Scientist: The target is a ribonuclease H family protein from Actinomycetes. Its sequence, possibly a single domain, is: MIIVSTDGSCLRNPGGAIGWAWVNHHGPSASGGAGTGTNQIAELRAVLEAILAHPGSEPLLIESDSQYAIKCASEWISGWRRNGWRTSTGGAVRNVEIIKQIDRAINTRPGPVRFRWVRGHVGNYFNEQADT

Our starting antibody Fv is: VH: EVKLEESGGGLVQPGGSMKLSCVASGFDIGDQSINWVRQSPEKGLEWVAEILVDDDEDVTYYAESVKGRFTISSDKSKRSVYLQMNNLRAEDTGIYFCSLALHSMGYWGQGTLVTVSS VL: QAVVTQESALTTSPGETVTLTCRSSTGAVTEGQYANWVQEKPDHLFTGLIGGTDNRAPGVPARFSGSLIGDKAALTITGAQTDDEAIYFCALNIDGRRVFGGGTKLTVL

Where is the site?

Colleague: It spans the target's helical residues Q40, Q67, Y68, K71 and W76, loop residues including S74 and E75, and the strand from R114 to W117. Numbering is sequential along each chain. All structures and outcomes here are computed predictions, not measurements.

Scientist: What does the first round's substitution, light E31K in CDR-L1, do?

Colleague: Predicted affinity falls. The glutamate forms a salt bridge with target R114, which lysine would probably repel, though the variant's pose is too uncertain to tell.

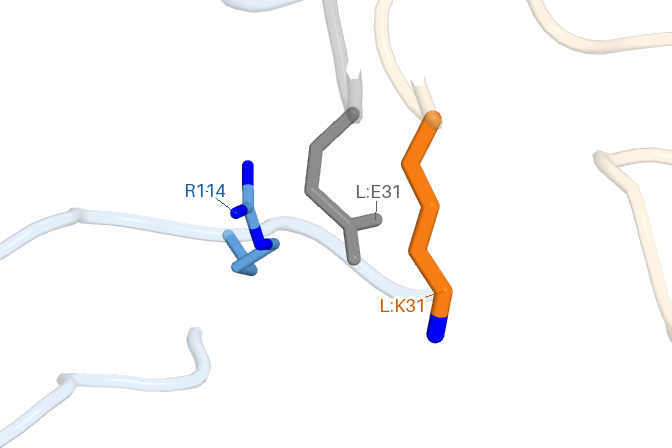
Light E31K near target R114, with the old side chain gray, the new one orange and target residues blue. Only one of the repeated predictions is pictured each time, with dashes for its possible hydrogen bonds; the text goes by what most predictions agree on, which may be fewer bonds.

Scientist: And heavy L102F with light D95L, in the two CDR3 loops?

Colleague: Predicted affinity holds steady. Phenylalanine rests against target W117, as leucine does. Light L95 gives up a salt bridge to target R82 but touches R82 and G79. We keep the starting design as the baseline.

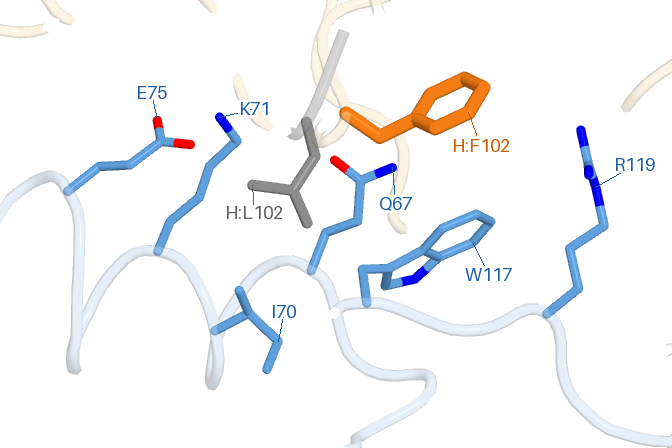
Heavy L102F with target K71, W117 and R119.

Scientist: Heavy S33H in CDR-H1, plus heavy Y107D in CDR-H3?

Colleague: The modelled interface deteriorates sharply. In the baseline, S33 lies against target K71 and Y107 grazes target R119. Histidine may crowd the interface, but the variant has no reliable pose and either substitution could be responsible.

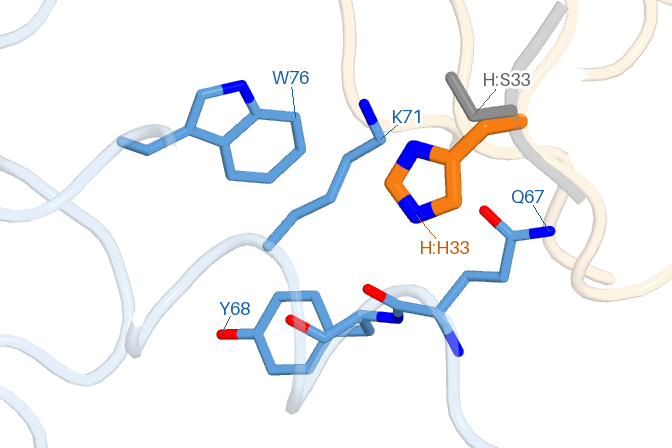
Heavy S33H, overlaid on the baseline pose, with target Q67, Y68 and K71.

Scientist: What about heavy E50Y in CDR-H2?

Colleague: It underperforms in silico. Tyrosine reaches target W76, but the salt bridge to target K71 disappears, as does light N93's hydrogen bond to the target E75 backbone. The charge pair seems worth having, even with the negative E75 nearby.

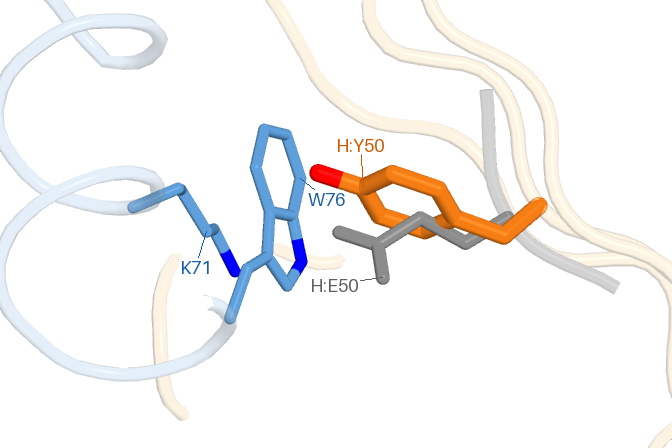
Heavy E50Y with target K71 and W76.

Scientist: Heavy D54E and D56W, in that same loop?

Colleague: That is a much poorer predicted binder. Both aspartates hydrogen-bond to target Q40, and D56 also to target N13 and the N39 backbone. Larger side chains might disrupt this polar network, though no dependable pose emerges to check.

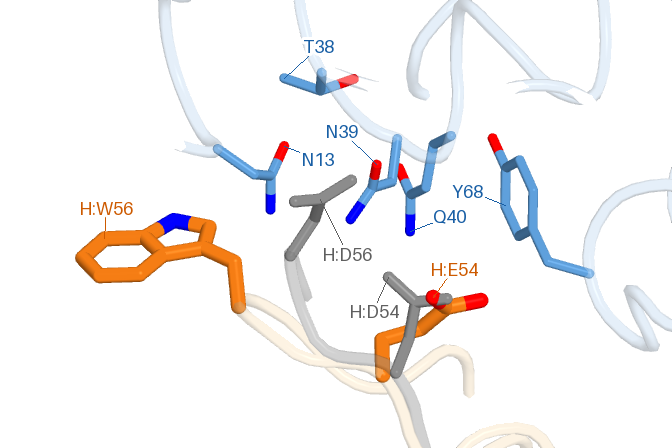
Heavy D54E and D56W, overlaid on the baseline pose, with target N13, N39 and Q40.

Scientist: How does light D95L fare alone?

Colleague: The modelled interface is about as good as before. Leucine still leans on target R82, so the lost salt bridge appears dispensable. The baseline stands.

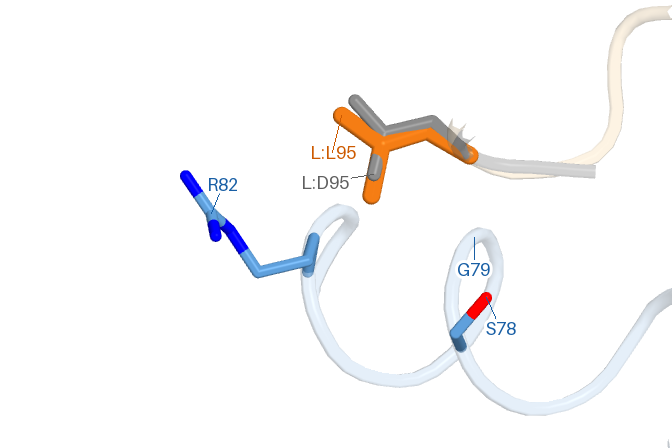
Light D95L with target G79 and R82.

Scientist: Next, heavy D54N with light G52Y in CDR-L2?

Colleague: Predicted affinity rises, and both enter the baseline. Asparagine preserves the hydrogen bond to target Q40. Where glycine has no stable contact, tyrosine fits against target I70, S74 and E75, hydrogen-bonding to the last two. That added surface is a plausible cause, but neither substitution is tested alone.

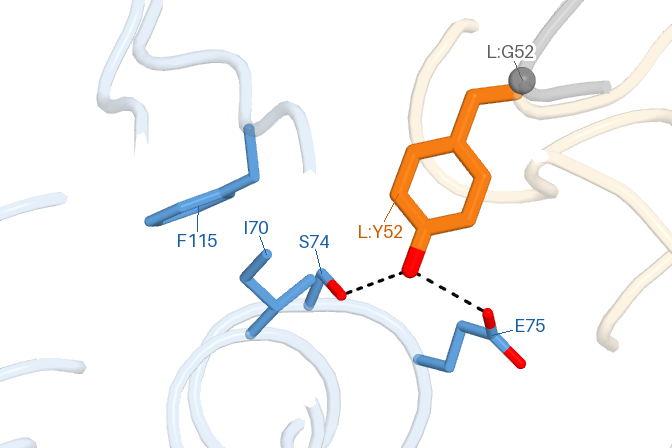
Light G52Y with target I70, S74 and E75.

Scientist: Heavy V59S in CDR-H2, with heavy A101Y in CDR-H3?

Colleague: They tie with the baseline in silico and are left out. Serine keeps valine's contact with target W76 but loses Y68. Position 101 bonds to target Q67 through its backbone, which needs no particular side chain.

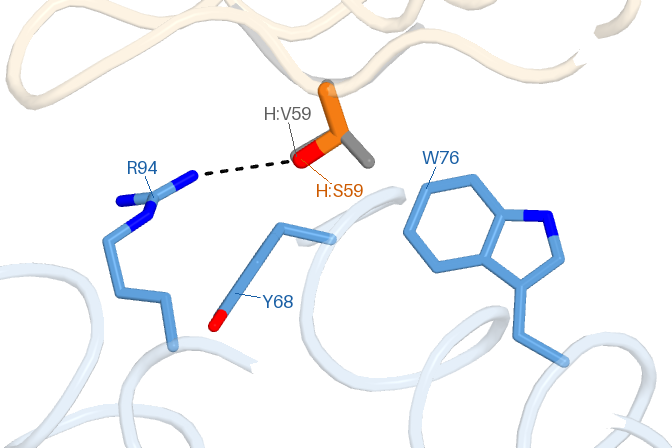
Heavy V59S with target Y68 and W76.

Scientist: And heavy D56E with light Y34K in CDR-L1?

Colleague: The pair underperforms in silico. Glutamate keeps the polar contacts and adds a salt bridge to target R94. Lysine, however, loses tyrosine's packing against target E75 and its hydrogen bond to the S74 backbone. Those losses may outweigh the gain.

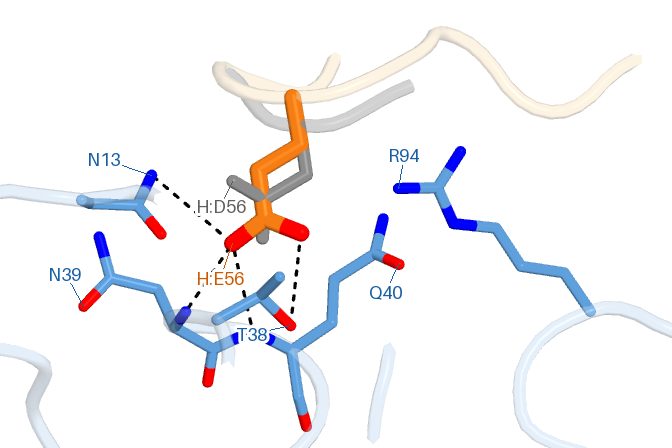
Heavy D56E with target N13, Q40 and R94.

Scientist: What happens with light G96F in CDR-L3?

Colleague: The modelled interface improves, so it joins the baseline. Glycine makes no lasting contact, whereas phenylalanine settles against target W76, G79 and W80. Covering that nonpolar patch likely outweighs the loss of heavy Y61's hydrogen bond to W80.

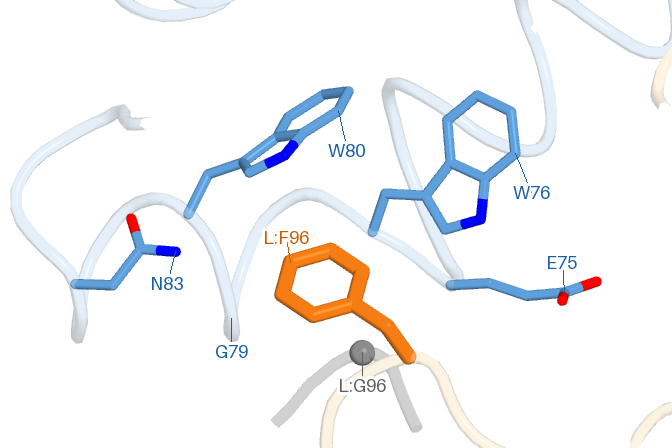
Light G96F with target W76, G79 and W80.

Scientist: Then heavy D56T?

Colleague: Predicted affinity is essentially unchanged, and aspartate stays. Threonine still hydrogen-bonds to target N13 and N39 and touches T38 and Q40, suggesting that a negative charge is optional here.

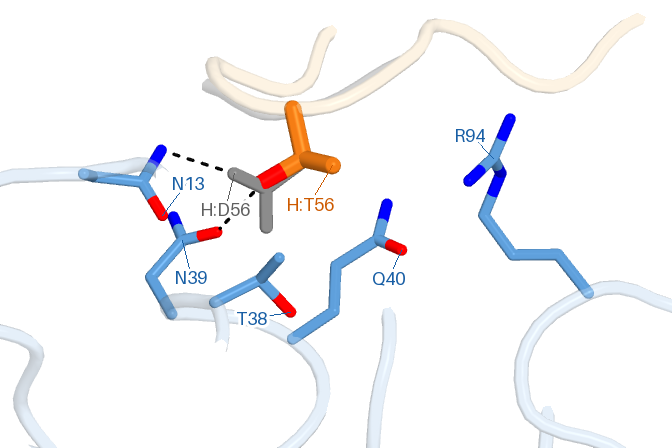
Heavy D56T with target N13, T38, N39 and Q40.

Scientist: How about heavy S33E?

Colleague: Predicted affinity falls steeply. Serine only brushes target K71, while glutamate forms a salt bridge with it. But the new charge sits near target E75, and heavy L52's contact with K71 and heavy L102's backbone bond to target Q67 vanish. Repulsion and crowding may both contribute, and crowding would also fit the earlier histidine result.

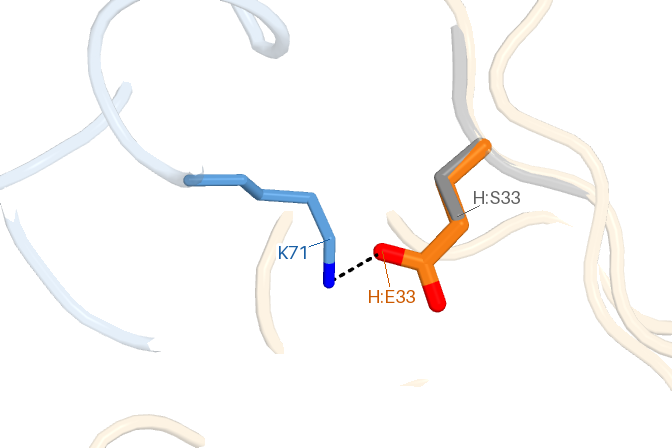
Heavy S33E with target K71.

Scientist: And heavy L102A?

Colleague: It performs like the baseline in silico, so leucine remains. Alanine loses the backbone bond to target Q67 yet still touches W117. Bulk seems unnecessary here.

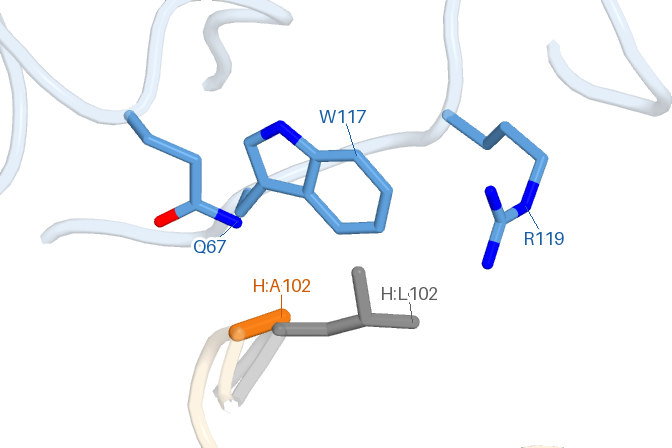
Heavy L102A with target Q67 and W117.

Scientist: Light Y34R together with light F96L?

Colleague: The modelled interface deteriorates badly. Leucine touches the same target residues as phenylalanine. Arginine stays against target S74 and E75 but moves its hydrogen bond from the S74 backbone to that of F115. Light Y52 and N93 also lose hydrogen bonds, to S74 and the E75 side chain respectively. Either ring could be the costly loss.

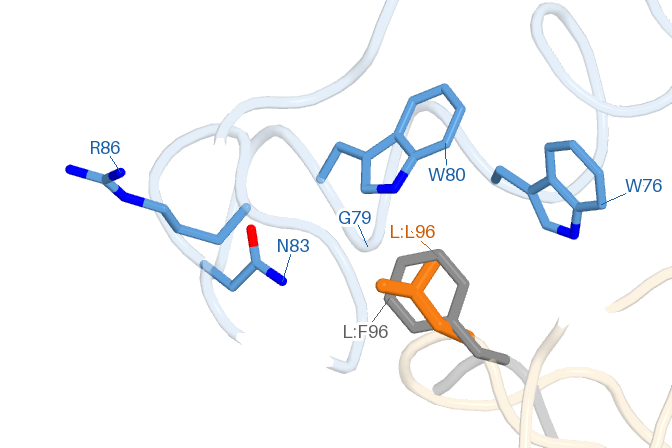
Light F96L with target W76, G79 and W80.

Scientist: What does light Y34F do?

Colleague: It is a comparable predicted binder, and we retain tyrosine. The hydrogen bond to target S74 goes, while packing against S74 and E75 persists. Given the lysine and arginine rounds, the ring seems to matter more than the hydroxyl.

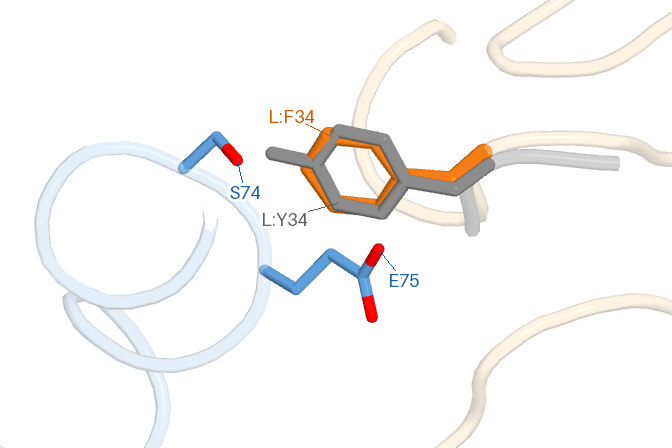
Light Y34F with target S74 and E75.

Scientist: Heavy D56E with heavy L102R?

Colleague: This pair outperforms the baseline in silico and is carried forward. Glutamate lies against target T38, Q40 and R94 but loses aspartate's hydrogen bonds. Arginine keeps contact with target W117, loses the backbone bond to Q67 and approaches the positive R119. Light N55 newly touches target R116. These contacts don't clearly explain the gain, though it does cast suspicion on Y34K in the earlier D56E round.

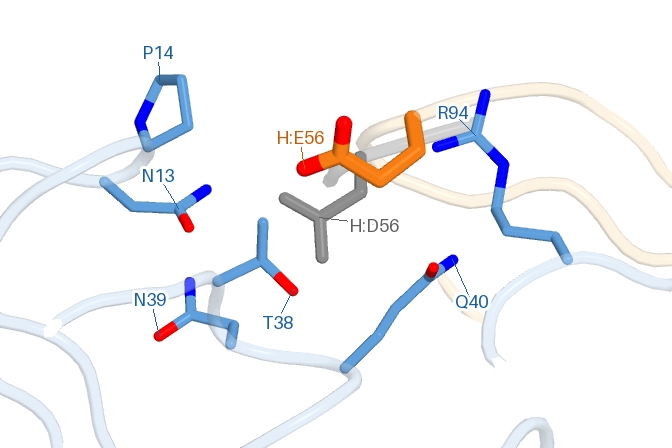
Heavy D56E with target T38, Q40 and R94.

Scientist: Which design is best overall?

Colleague: That one, carrying heavy D54N, D56E and L102R with light G52Y and G96F. It is a far better predicted binder than the start, with a confidently modelled interface: VH: EVKLEESGGGLVQPGGSMKLSCVASGFDIGDQSINWVRQSPEKGLEWVAEILVNDEEDVTYYAESVKGRFTISSDKSKRSVYLQMNNLRAEDTGIYFCSLARHSMGYWGQGTLVTVSS VL: QAVVTQESALTTSPGETVTLTCRSSTGAVTEGQYANWVQEKPDHLFTGLIGYTDNRAPGVPARFSGSLIGDKAALTITGAQTDDEAIYFCALNIDFRRVFGGGTKLTVL

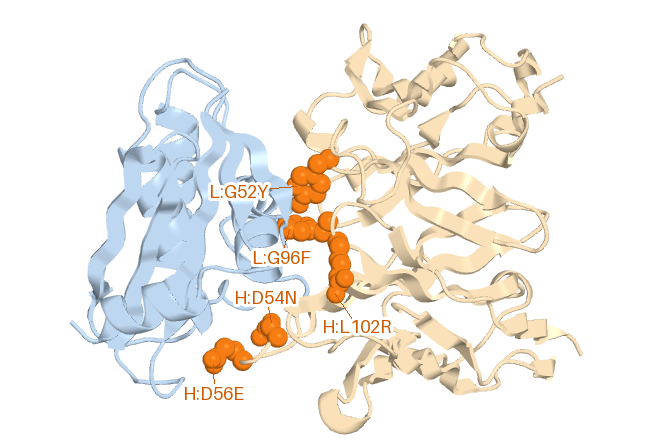
The final complex, with the target pale blue, the binder pale orange and side chains that differ from the start as orange spheres.

Scientist: So what does this target want from a binder?

Colleague: The predictions favor aromatic rings on the light chain: at 96 against target W76 and W80, at 34 against S74 and E75, and probably tyrosine at 52 beside I70. They also favor acids at light 31 and heavy 50, pairing with target R114 and K71. Heavy 54 and 56 suit modestly sized polar side chains near target Q40, while heavy 102 and light 95 are tolerant.

They argue against enlarging heavy S33 and against positive charge at light 31 or, less certainly, light 34. Tryptophan at heavy 56 is suspect too. Even a new salt bridge can accompany a poorer prediction, so check what else its charge sits beside.